Fitting a helical minibinder to a dioxygenase surface

A site built from exposed loop and short stretches of helix poses a mixed chemical problem: a partner must cover nonpolar side chains, satisfy backbone groups that would otherwise bond to water, and accommodate charges of both signs. Such a site, on the alpha subunit of a bacterial aromatic ring-hydroxylating dioxygenase, was the target of a 92-residue minibinder. All structures and outcomes described here were computed predictions, and none was tested by experiment.

Target sequence: MATGRIGFGGETGRETGRETGVETPIDPVIWNDWYVLGKSADLPAGGVGRSRLLGTDLVLWRSQAGVVQAWRDRCPHRSVQLSKGRVEGDRLRCPYHGLAFDTGGRCVDVPAHPGYTAPPQARAQTFPVQERYGLIYGCLGAPAHDLVDFPEWDKPGYRGLIAGPYAIQTSGLRAIENFLDVTHLPILHADILGSPQRPEIADYEVQITAAGVAAHNIRIWQPDPYGTGSGSEVAYDYRVARPLAAHLRKPNLNGENLALLYHITPVSETECTGWMAMALNFGAEIPDAELIAFQDRIVAQDLDNLGSHDPARLPLDPAVEFHLPSDRTSLAYRKWLKQLGVTYGVMI

Starting binder sequence: GELDRALHYLEVDLYNLMYANRNLRLRLYGLDRYIPGYQVIDDKFDDVKDEMDDLEDKIDDARDNPENYDLEDLYEEYLEIKRKYERLAREL

Predicted structure:
């Protein structure tokens, strides 16, 4: 069932491209990773939804017993969207000819032929799926790792929030690089994450290790980093353990901390969806909706600029773009991606 | 520390020289039939690019094996490559 072409092989006598729109092999690092497909709260028992990942349309559904499923959004009989169907207990029923599929993807009912046993080939294409942090994760390949860690999410005294989705009109790799960049904060996020009167970026340290990219103690002045009405210098720590997920924290000496786990879901090589998991231990009086709106505003300031990338795919060749000393995290990220052999979303 | 910072700044300088070299070479690509001695000039760009790549490898290795390298020697190598690039740029 699962083949090298988005989990299905078998050439037809005619190359259409539409059904197999991902003809170029996707590198195994990107292919075998976990990505956010949606929020758990948006998919109740008996619910059906859609997502798109690495050029593949997916149906998401939850059985009446509460079990989440992620399948290719395609009935194997006549190729209509299973997402237009309905949940019936532990089965998903296709709307066209009424074929029903169990949680293993096997066809278990064919209304036109009562008593007929569908052959094993009458199977929906299923994918690994799990839930954590209030999010639904899927993998089109064989997961090479557990989900990326977000230790602050479960820490006592921390409040967890989900912001997004954000539709981003550039490669997922460009979107992660934007999140890792501190140089634009006093300019593009002026008077929120920095000040145009304090645009200087001090030197900081970055390492590439077996665990990924780590940037330490990046000092940034922010006008109100903890919601108290007072400006201060903060220290950012970044960790990147997977190509399309990045962790940021900004703890202070008073024990206050905001942590972000930014997930990028690659829709294609040049389009992605952003999901921001937030965990913080201060500002308990601030409503969740205000914190989410604040994060939405910051991302919105980036979206038009991100959509203007030419190329949208990330150049790993350092000769393609000019660099600043403050680009240290970005340069390490690009070098690390090259070391990993990532090609999906990369300018060649 | 200080070595790590110095290697980082050298790397940024080298990458920006690579950027300049690539852009100059791209401007010549469409004019190759009209530039006397184009093949000789293009071969010189290849030579400069090879030296840039070799220095990049040394910078990477110096991060892991700093005892094998002298920062002044690495920076002087960069300056020699830069002079070669600048000579090519003036010839055009």
């Amino acid at each position: 069932m699962a083949t090298g072409r988005i989990g299905f092989g078998g050439e037809t006598g005619r190359e259409t491209g539409r059904e197999t729109g991902v003809e170029t092999p996707i590198d195994p690092v990107i292919w075998n990773d976990w990505y956010v497909l949606g929020k758990s709260a948006d998919l109740p028992a008996g619910g059906v939804g859609r997502s798109r990942l690495l050029g593949t349309d997916l149906v998401l559904w939850r059985s009446q017993a509460g079990v989440v499923q992620a399948w290719r959004d395609r009935c194997p009989h006549r190729s209509v969207q299973l997402s237009k169907g309905r949940v019936e207990g532990d089965r998903l029923r296709c709307p066209y000819h009424g074929l029903a599929f169990d949680t293993g993807g096997r066809c278990v009912d064919v209304p036109a032929h009562p008593g007929y046993t569908a052959p094993p080939q009458a199977r929906a294409q299923t994918f690994p799926v799990q839930e954590r942090y209030g999010l639904i994760y899927g993998c089109l390949g064989a997961p090479a790792h557990d989900l990326v860690d977000f230790p602050e999410w479960d820490k006592p005294g921390y409040r967890g929030l989900i912001a997004g989705p954000y539709a981003i009109q550039t490669s997922g790799l460009r979107a992660i690089e934007n999140f890792l960049d501190v140089t634009h904060l006093p300019i593009l996020h002026a008077d929120i994450l920095g000040s145009p009167q304090r645009p200087e970026i001090a030197d900081y340290e970055v390492q590439i290790t077996a665990a990924g990219v780590a940037a330490h103690n990046i000092r940034i002045w922010q006008p109100d980093p903890y919601g108290t009405g007072s400006g201060s210098e903060v220290a950012y720590d970044y960790r990147v353990a997977r190509p399309l997920a990045a962790h940021l924290r900004k703890p202070n000496l008073n024990g206050e901390n905001l942590a972000l786990l930014y997930h990028i879901t690659p829709v294609s090589e040049t389009e992605c969806t952003g999901w921001m998991a937030m965990a913080l231990n201060f500002g308990a009086e601030i409503p969740d909706a205000e914190l989410i709106a604040f994060q939405d505003r910051i991302v919105a300031q980036d979206l038009d600029n991100l959509g203007s990338h030419d190329p949208a795919r990330l150049p790993l060749d350092p000769a393609v773009e000019f660099h600043l000393p403050s680009d240290r995290t970005s340069l390490a990220y690009r070098k690390w991606l090259k070391q990993l052999g990532v090609t999906y979303g990369v300018m060649i | 520390g200080e070595l790590d910072r110095a290697l980082h700044y050298l790397e940024v300088d080298l990458y920006n020289l690579m950027y300049a070299n690539r852009n100059l070479r791209l401007r010549l690509y469409g004019l190759d039939r009209y530039i006397p001695g184009y093949q000789v000039i293009d071969d010189k760009f290849d030579d400069v690019k090879d030296e840039m790549d070799d220095l990049e490898d040394k910078i990477d290795d110096a991060r892991d094996n700093p005892e094998n390298y002298d920062l002044e020697d690495l920076y002087e190598e960069y300056l020699e490559i830069k002079r070669k690039y600048e000579r090519l740029a003036r010839e055009l």

Below, residues numbered above 200 belong to the target and all others to the binder. The binder's first helix initially lay along the target segment from Pro318 to Pro325, with the acidic Asp203 and the basic Arg328 and Lys335 nearby. Each step applied a pair of edits to the template, meaning the best design so far, and was judged against it.

According to the prediction, Tyr19Phe + Tyr29Glu made the binder better at holding the target. Phe19, on the first helix, covered Ala319, Val320, Glu321 and Phe322 just as the tyrosine had, so the hydroxyl appeared dispensable. Position 29 had no steady contact before or after. A less polar ring may have suited this largely nonpolar patch, but the gain could not be assigned to either edit. Both entered the template.

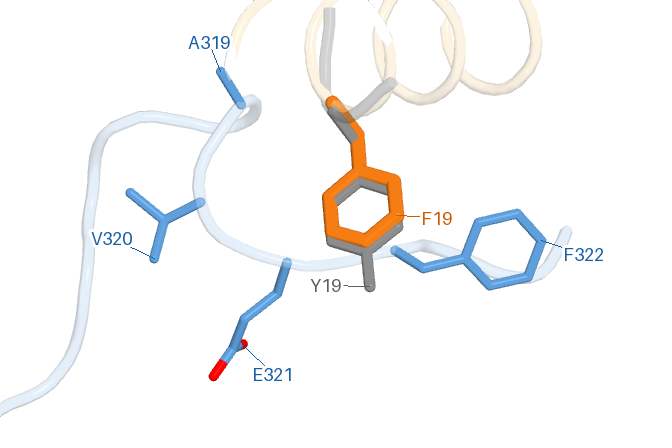
Tyr19Phe beside target Ala319, Val320, Glu321 and Phe322, with the old side chain gray, the new one orange and target residues blue, as in all close-ups. Each close-up shows one of several predicted models, with close polar atoms joined by dashes; the text counts only contacts that most of the models share.

Arg5Asn + Tyr34Arg pushed predicted binding upward. Near the start of the first helix, Arg5 had formed a salt bridge with Asp203; Asn5 stayed against that residue and hydrogen-bonded to it instead. A short neutral amide might sit more comfortably than a cation so near Arg328, although the loop edit at position 34, which made no lasting contact, could also have contributed. Both were carried forward.

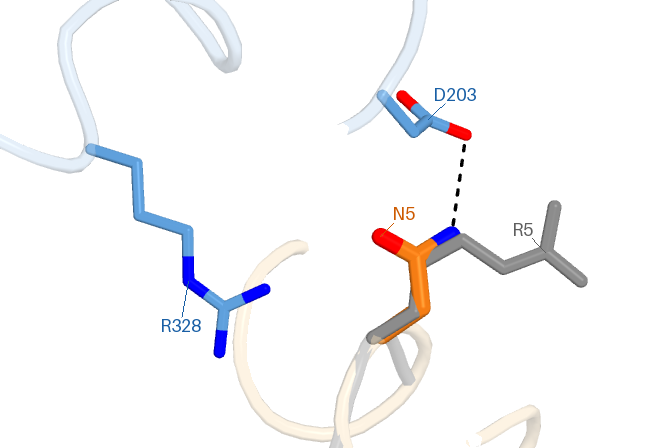
Arg5Asn with target Asp203 and Arg328.

The complex with the Asn16Ile + Phe19Met variant was predicted to be far weaker than the template's, and no reliable pose emerged. Asn16, midway along the first helix, had rested against Phe322 and His323 and hydrogen-bonded to the His323 backbone. An isoleucine side chain cannot make that bond, and methionine lacks the flat face of Phe19. Either loss could have been responsible, and the template was retained.

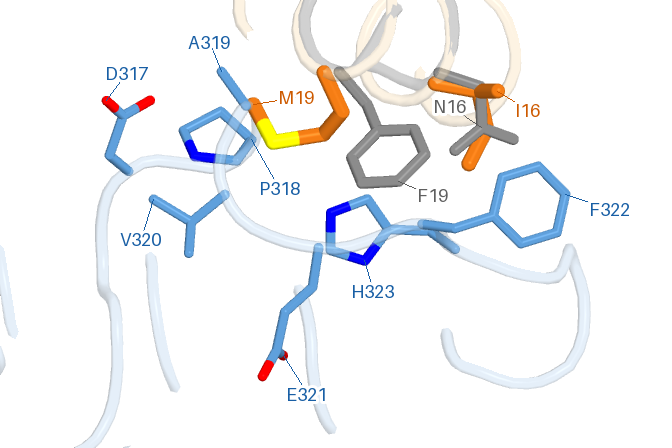
Asn16Ile and Phe19Met superposed on the template's pose, with target residues Asp317 through His323.

After Asn5Arg + Met18Ile, the computed affinity was much lower. Arg5 regained its salt bridge with Asp203, and Ile18 touched Ala319 as methionine had, but Arg22 lost contact with Val320. The branched isoleucine may have disturbed the fit along this part of the first helix. The restored salt bridge was evidently not enough to offset whatever was lost, and the pair was discarded.

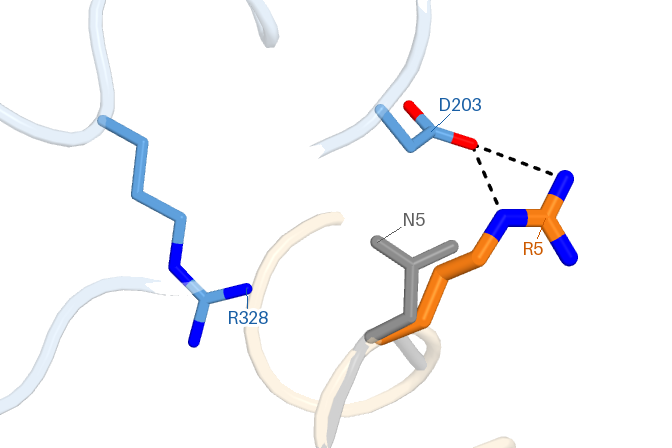
Asn5Arg with target Asp203 and Arg328.

In the model, Met18Leu + Asp60Trp left the binder worse at holding the target. Leu18 still met Ala319. On the second helix, Trp60 lay against Ile208 and Lys335 but gave up the aspartate's salt bridge to that lysine. Glu11 lost its bridge to Lys335 too, while Glu56 gained one and the like-charged Arg63 was no longer close to it. The added nonpolar contact may not have repaid this rearrangement of charges, and neither edit was kept.

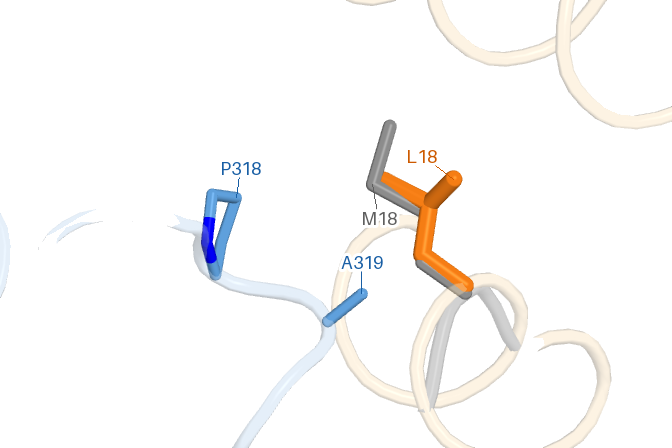
Met18Leu with target Pro318 and Ala319.

Asn16Val + Arg63Tyr drove predicted binding sharply downward, leaving the binder without a trustworthy placement. Arg63, on the second helix, had sat near the positive Arg328 and Lys335, so removing its charge might have relieved repulsion. Valine, however, could not supply the hydrogen bond from position 16 to the His323 backbone, which seemed the likelier cause. The template stood.

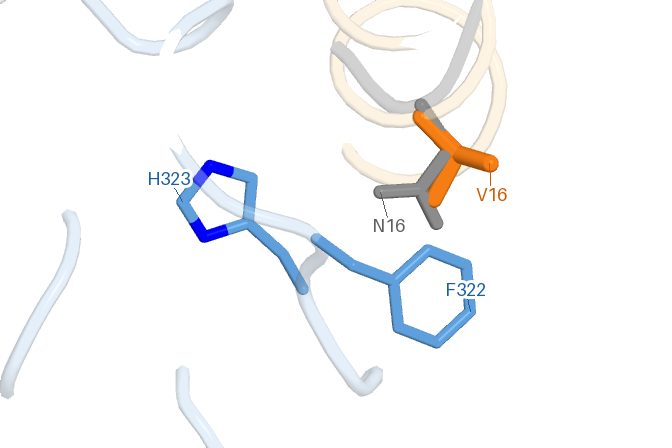
Asn16Val superposed on the template's pose, with target Phe322 and His323.

The Val12Ala + Phe19Leu variant was expected to bind far less tightly than the template, and its position on the target was uncertain. Val12 had nestled against Leu324 and Pro325, while Phe19 had spanned Ala319 to Phe322. Both edits shrank nonpolar side chains on the binding face, plausibly leaving too little surface to bury. Their effects could not be separated, and both were dropped.

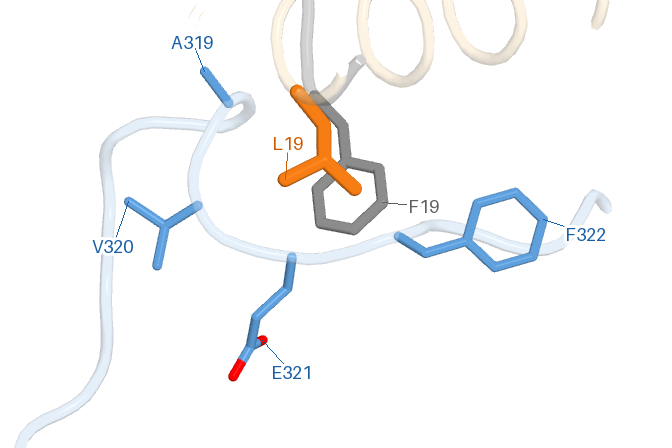
Phe19Leu with target Ala319, Val320, Glu321 and Phe322.

After Tyr9Lys + Asn21Phe, the predicted affinity was lower. Tyr9 had hydrogen-bonded to Asp203 while its ring lay against that residue and Pro325; lysine offered only a salt bridge to Asp203. Asn5 switched its hydrogen bond from Asp203 to Arg328, and Asn16 lost its packing against His323. Position 21 made no steady contact in either form, so the missing ring was the more likely explanation. The edits were not adopted.

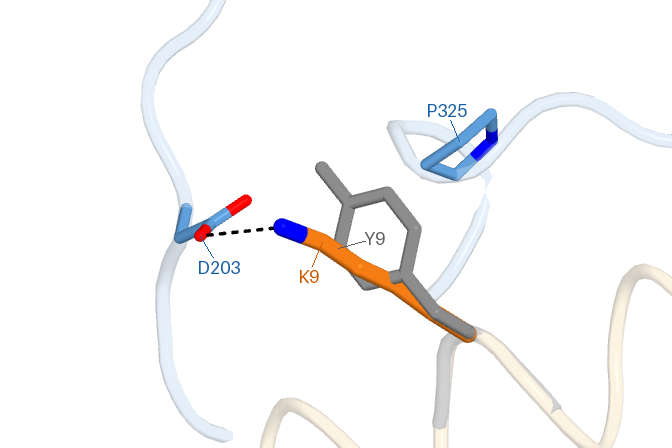
Tyr9Lys with target Asp203 and Pro325.

By the prediction, Ile35Asp + Asp64Glu improved the binder's hold on the target. Neither position 35, in a loop, nor position 64, on the second helix, touched the target consistently before or after, so the contacts did not explain the gain. An effect on the binder's own fold or overall charge was possible. This variant became the template.

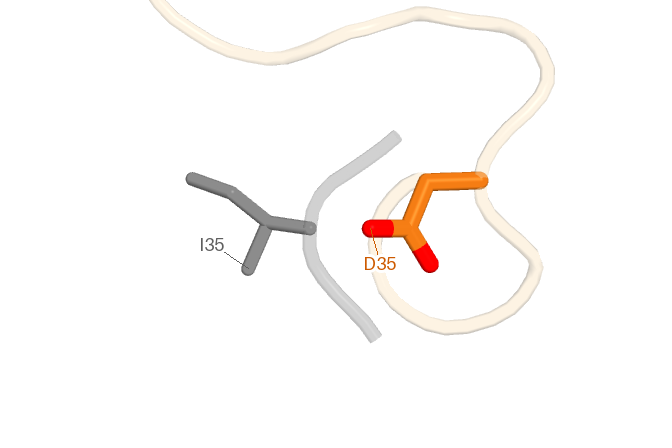
Ile35Asp, with the old binder superposed on the new pose and no target residue near enough to be drawn.

Asn16Thr + Asp60Gln sent modelled binding steeply downward, with no dependable pose. Threonine is polar, but it is shorter than asparagine and branched, so it may have been unable to reach the His323 backbone. Glutamine at position 60 also removed the charge that had paired with Lys335. The pair was set aside.

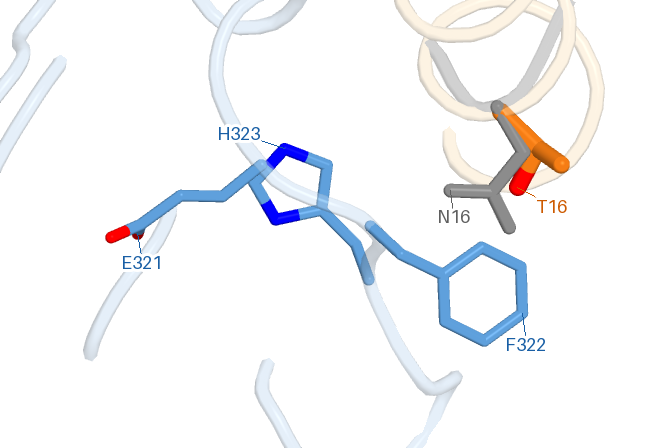
Asn16Thr superposed on the template's pose, with target Glu321, Phe322 and His323.

The complex with the Asp4Gln + Asn16Arg variant was computed to be much weaker than the template's, and the binder adopted a different pose. Asp4, early in the first helix, had formed a salt bridge with Arg328, whereas Gln4 lay against Asp203. Arg16 met Pro318 and Ala319 instead of Phe322 and His323. Losing both polar anchors probably let the helix shift, and the template was unchanged.

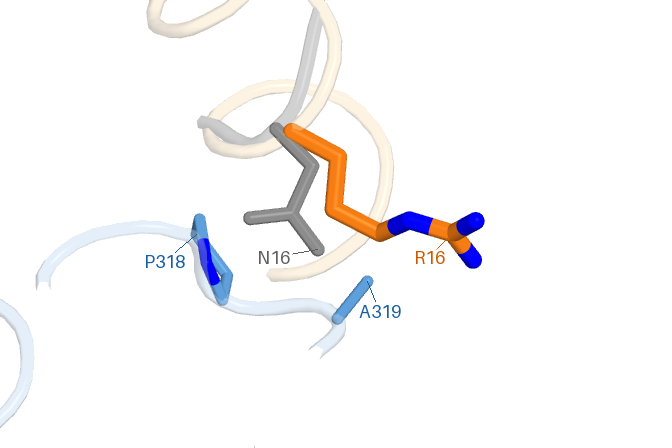
Asn16Arg with target Pro318 and Ala319, the old binder superposed on the new pose.

After Gly1Ala + Tyr9Gln, the modelled affinity fell. The backbone of the terminal Gly1 had hydrogen-bonded to Glu205, which Ala1 only grazed. Gln9 merely brushed Pro325 and no longer engaged Asp203. Asn5 again left Asp203 for Arg328, and Val12 lost contact with Leu324. As with lysine at position 9, the changes suggested that the tyrosine helped seat its neighbors. Neither edit was retained.

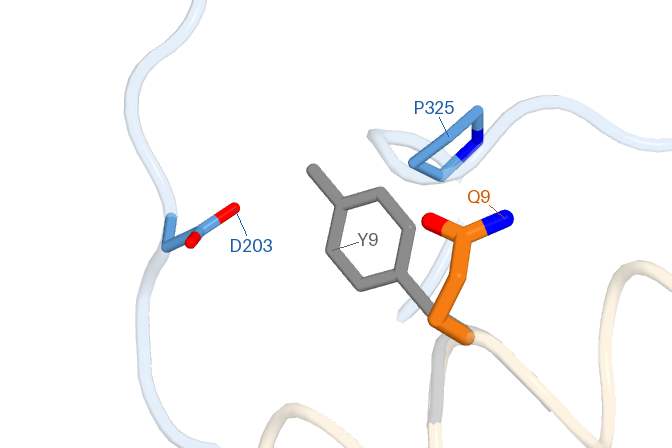
Tyr9Gln with target Asp203 and Pro325.

According to the prediction, Glu11Gln + Val12Arg made the binder far worse at holding the target, and no credible pose was found. The first edit neutralized a salt-bridge partner of Lys335. The second put a long, charged side chain where valine had fitted against His323, Leu324 and Pro325. Together with the alanine variant, this suggested a need for moderate nonpolar bulk at position 12, though neither variant isolated it. The pair was rejected.

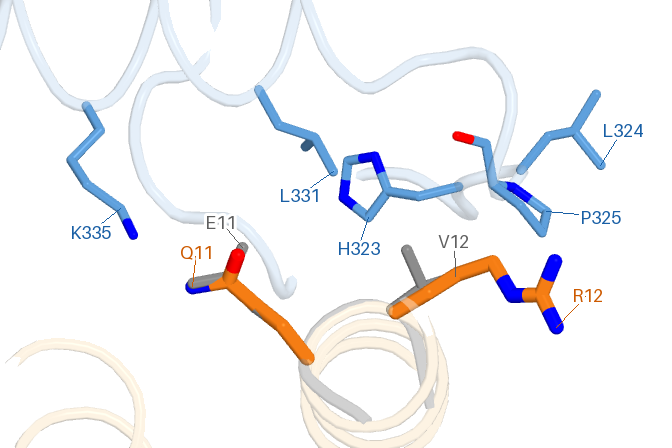
Glu11Gln and Val12Arg superposed on the template's pose, with target His323, Leu324, Pro325, Leu331 and Lys335.

Gly1Asn + Asn16Ile pushed expected binding far downward, and the binder could not be placed with confidence. Gly1 had bonded to Glu205 through its backbone, which asparagine could in principle also do. Ile16 again removed the amide facing His323, this time with Phe19 intact, strengthening the inference that Asn16 mattered. The template was kept.

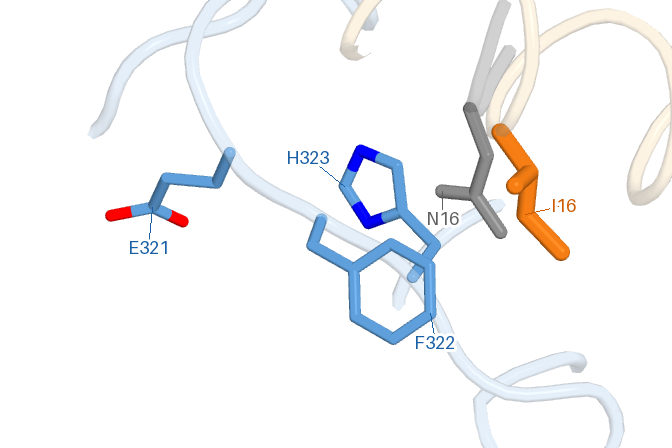
Asn16Ile with target Glu321, Phe322 and His323.

The best design overall therefore carried Arg5Asn + Tyr19Phe + Tyr29Glu + Tyr34Arg + Ile35Asp + Asp64Glu. It was predicted to bind far better than the starting design, with a confidently modelled interface.

Final binder sequence: GELDNALHYLEVDLYNLMFANRNLRLRLEGLDRRDPGYQVIDDKFDDVKDEMDDLEDKIDDARENPENYDLEDLYEEYLEIKRKYERLAREL

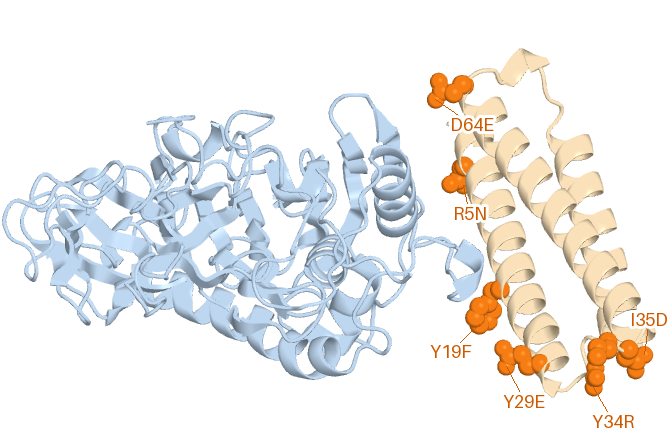
The whole final complex, with the target pale blue, the binder pale orange and side chains that differ from the start shown as orange spheres.

Although the edits were always paired, the predictions favored a consistent pattern: a helix lying along Pro318 to Pro325, with asparagine at position 16 to bond to the His323 backbone. Around it they favored a compact nonpolar valine at 12, an aromatic ring at 19, and a tyrosine at 9 able both to cover Pro325 and to bond to Asp203. His8, Tyr15 and Arg22 also lined the interface but were never varied, and Met18 remained preferable to the variants carrying isoleucine or leucine. At the edges, the favored design placed a neutral amide at 5 beside Asp203, the Gly1 backbone against Glu205, and acidic side chains at 4 for Arg328 and at 11 and 60 for Lys335. The predictions argued against replacing Asn16, shrinking or charging Val12, removing the rings at 9 or 19, or neutralizing those acids, and gave no support to trading a well-fitted side chain for a salt bridge to Asp203.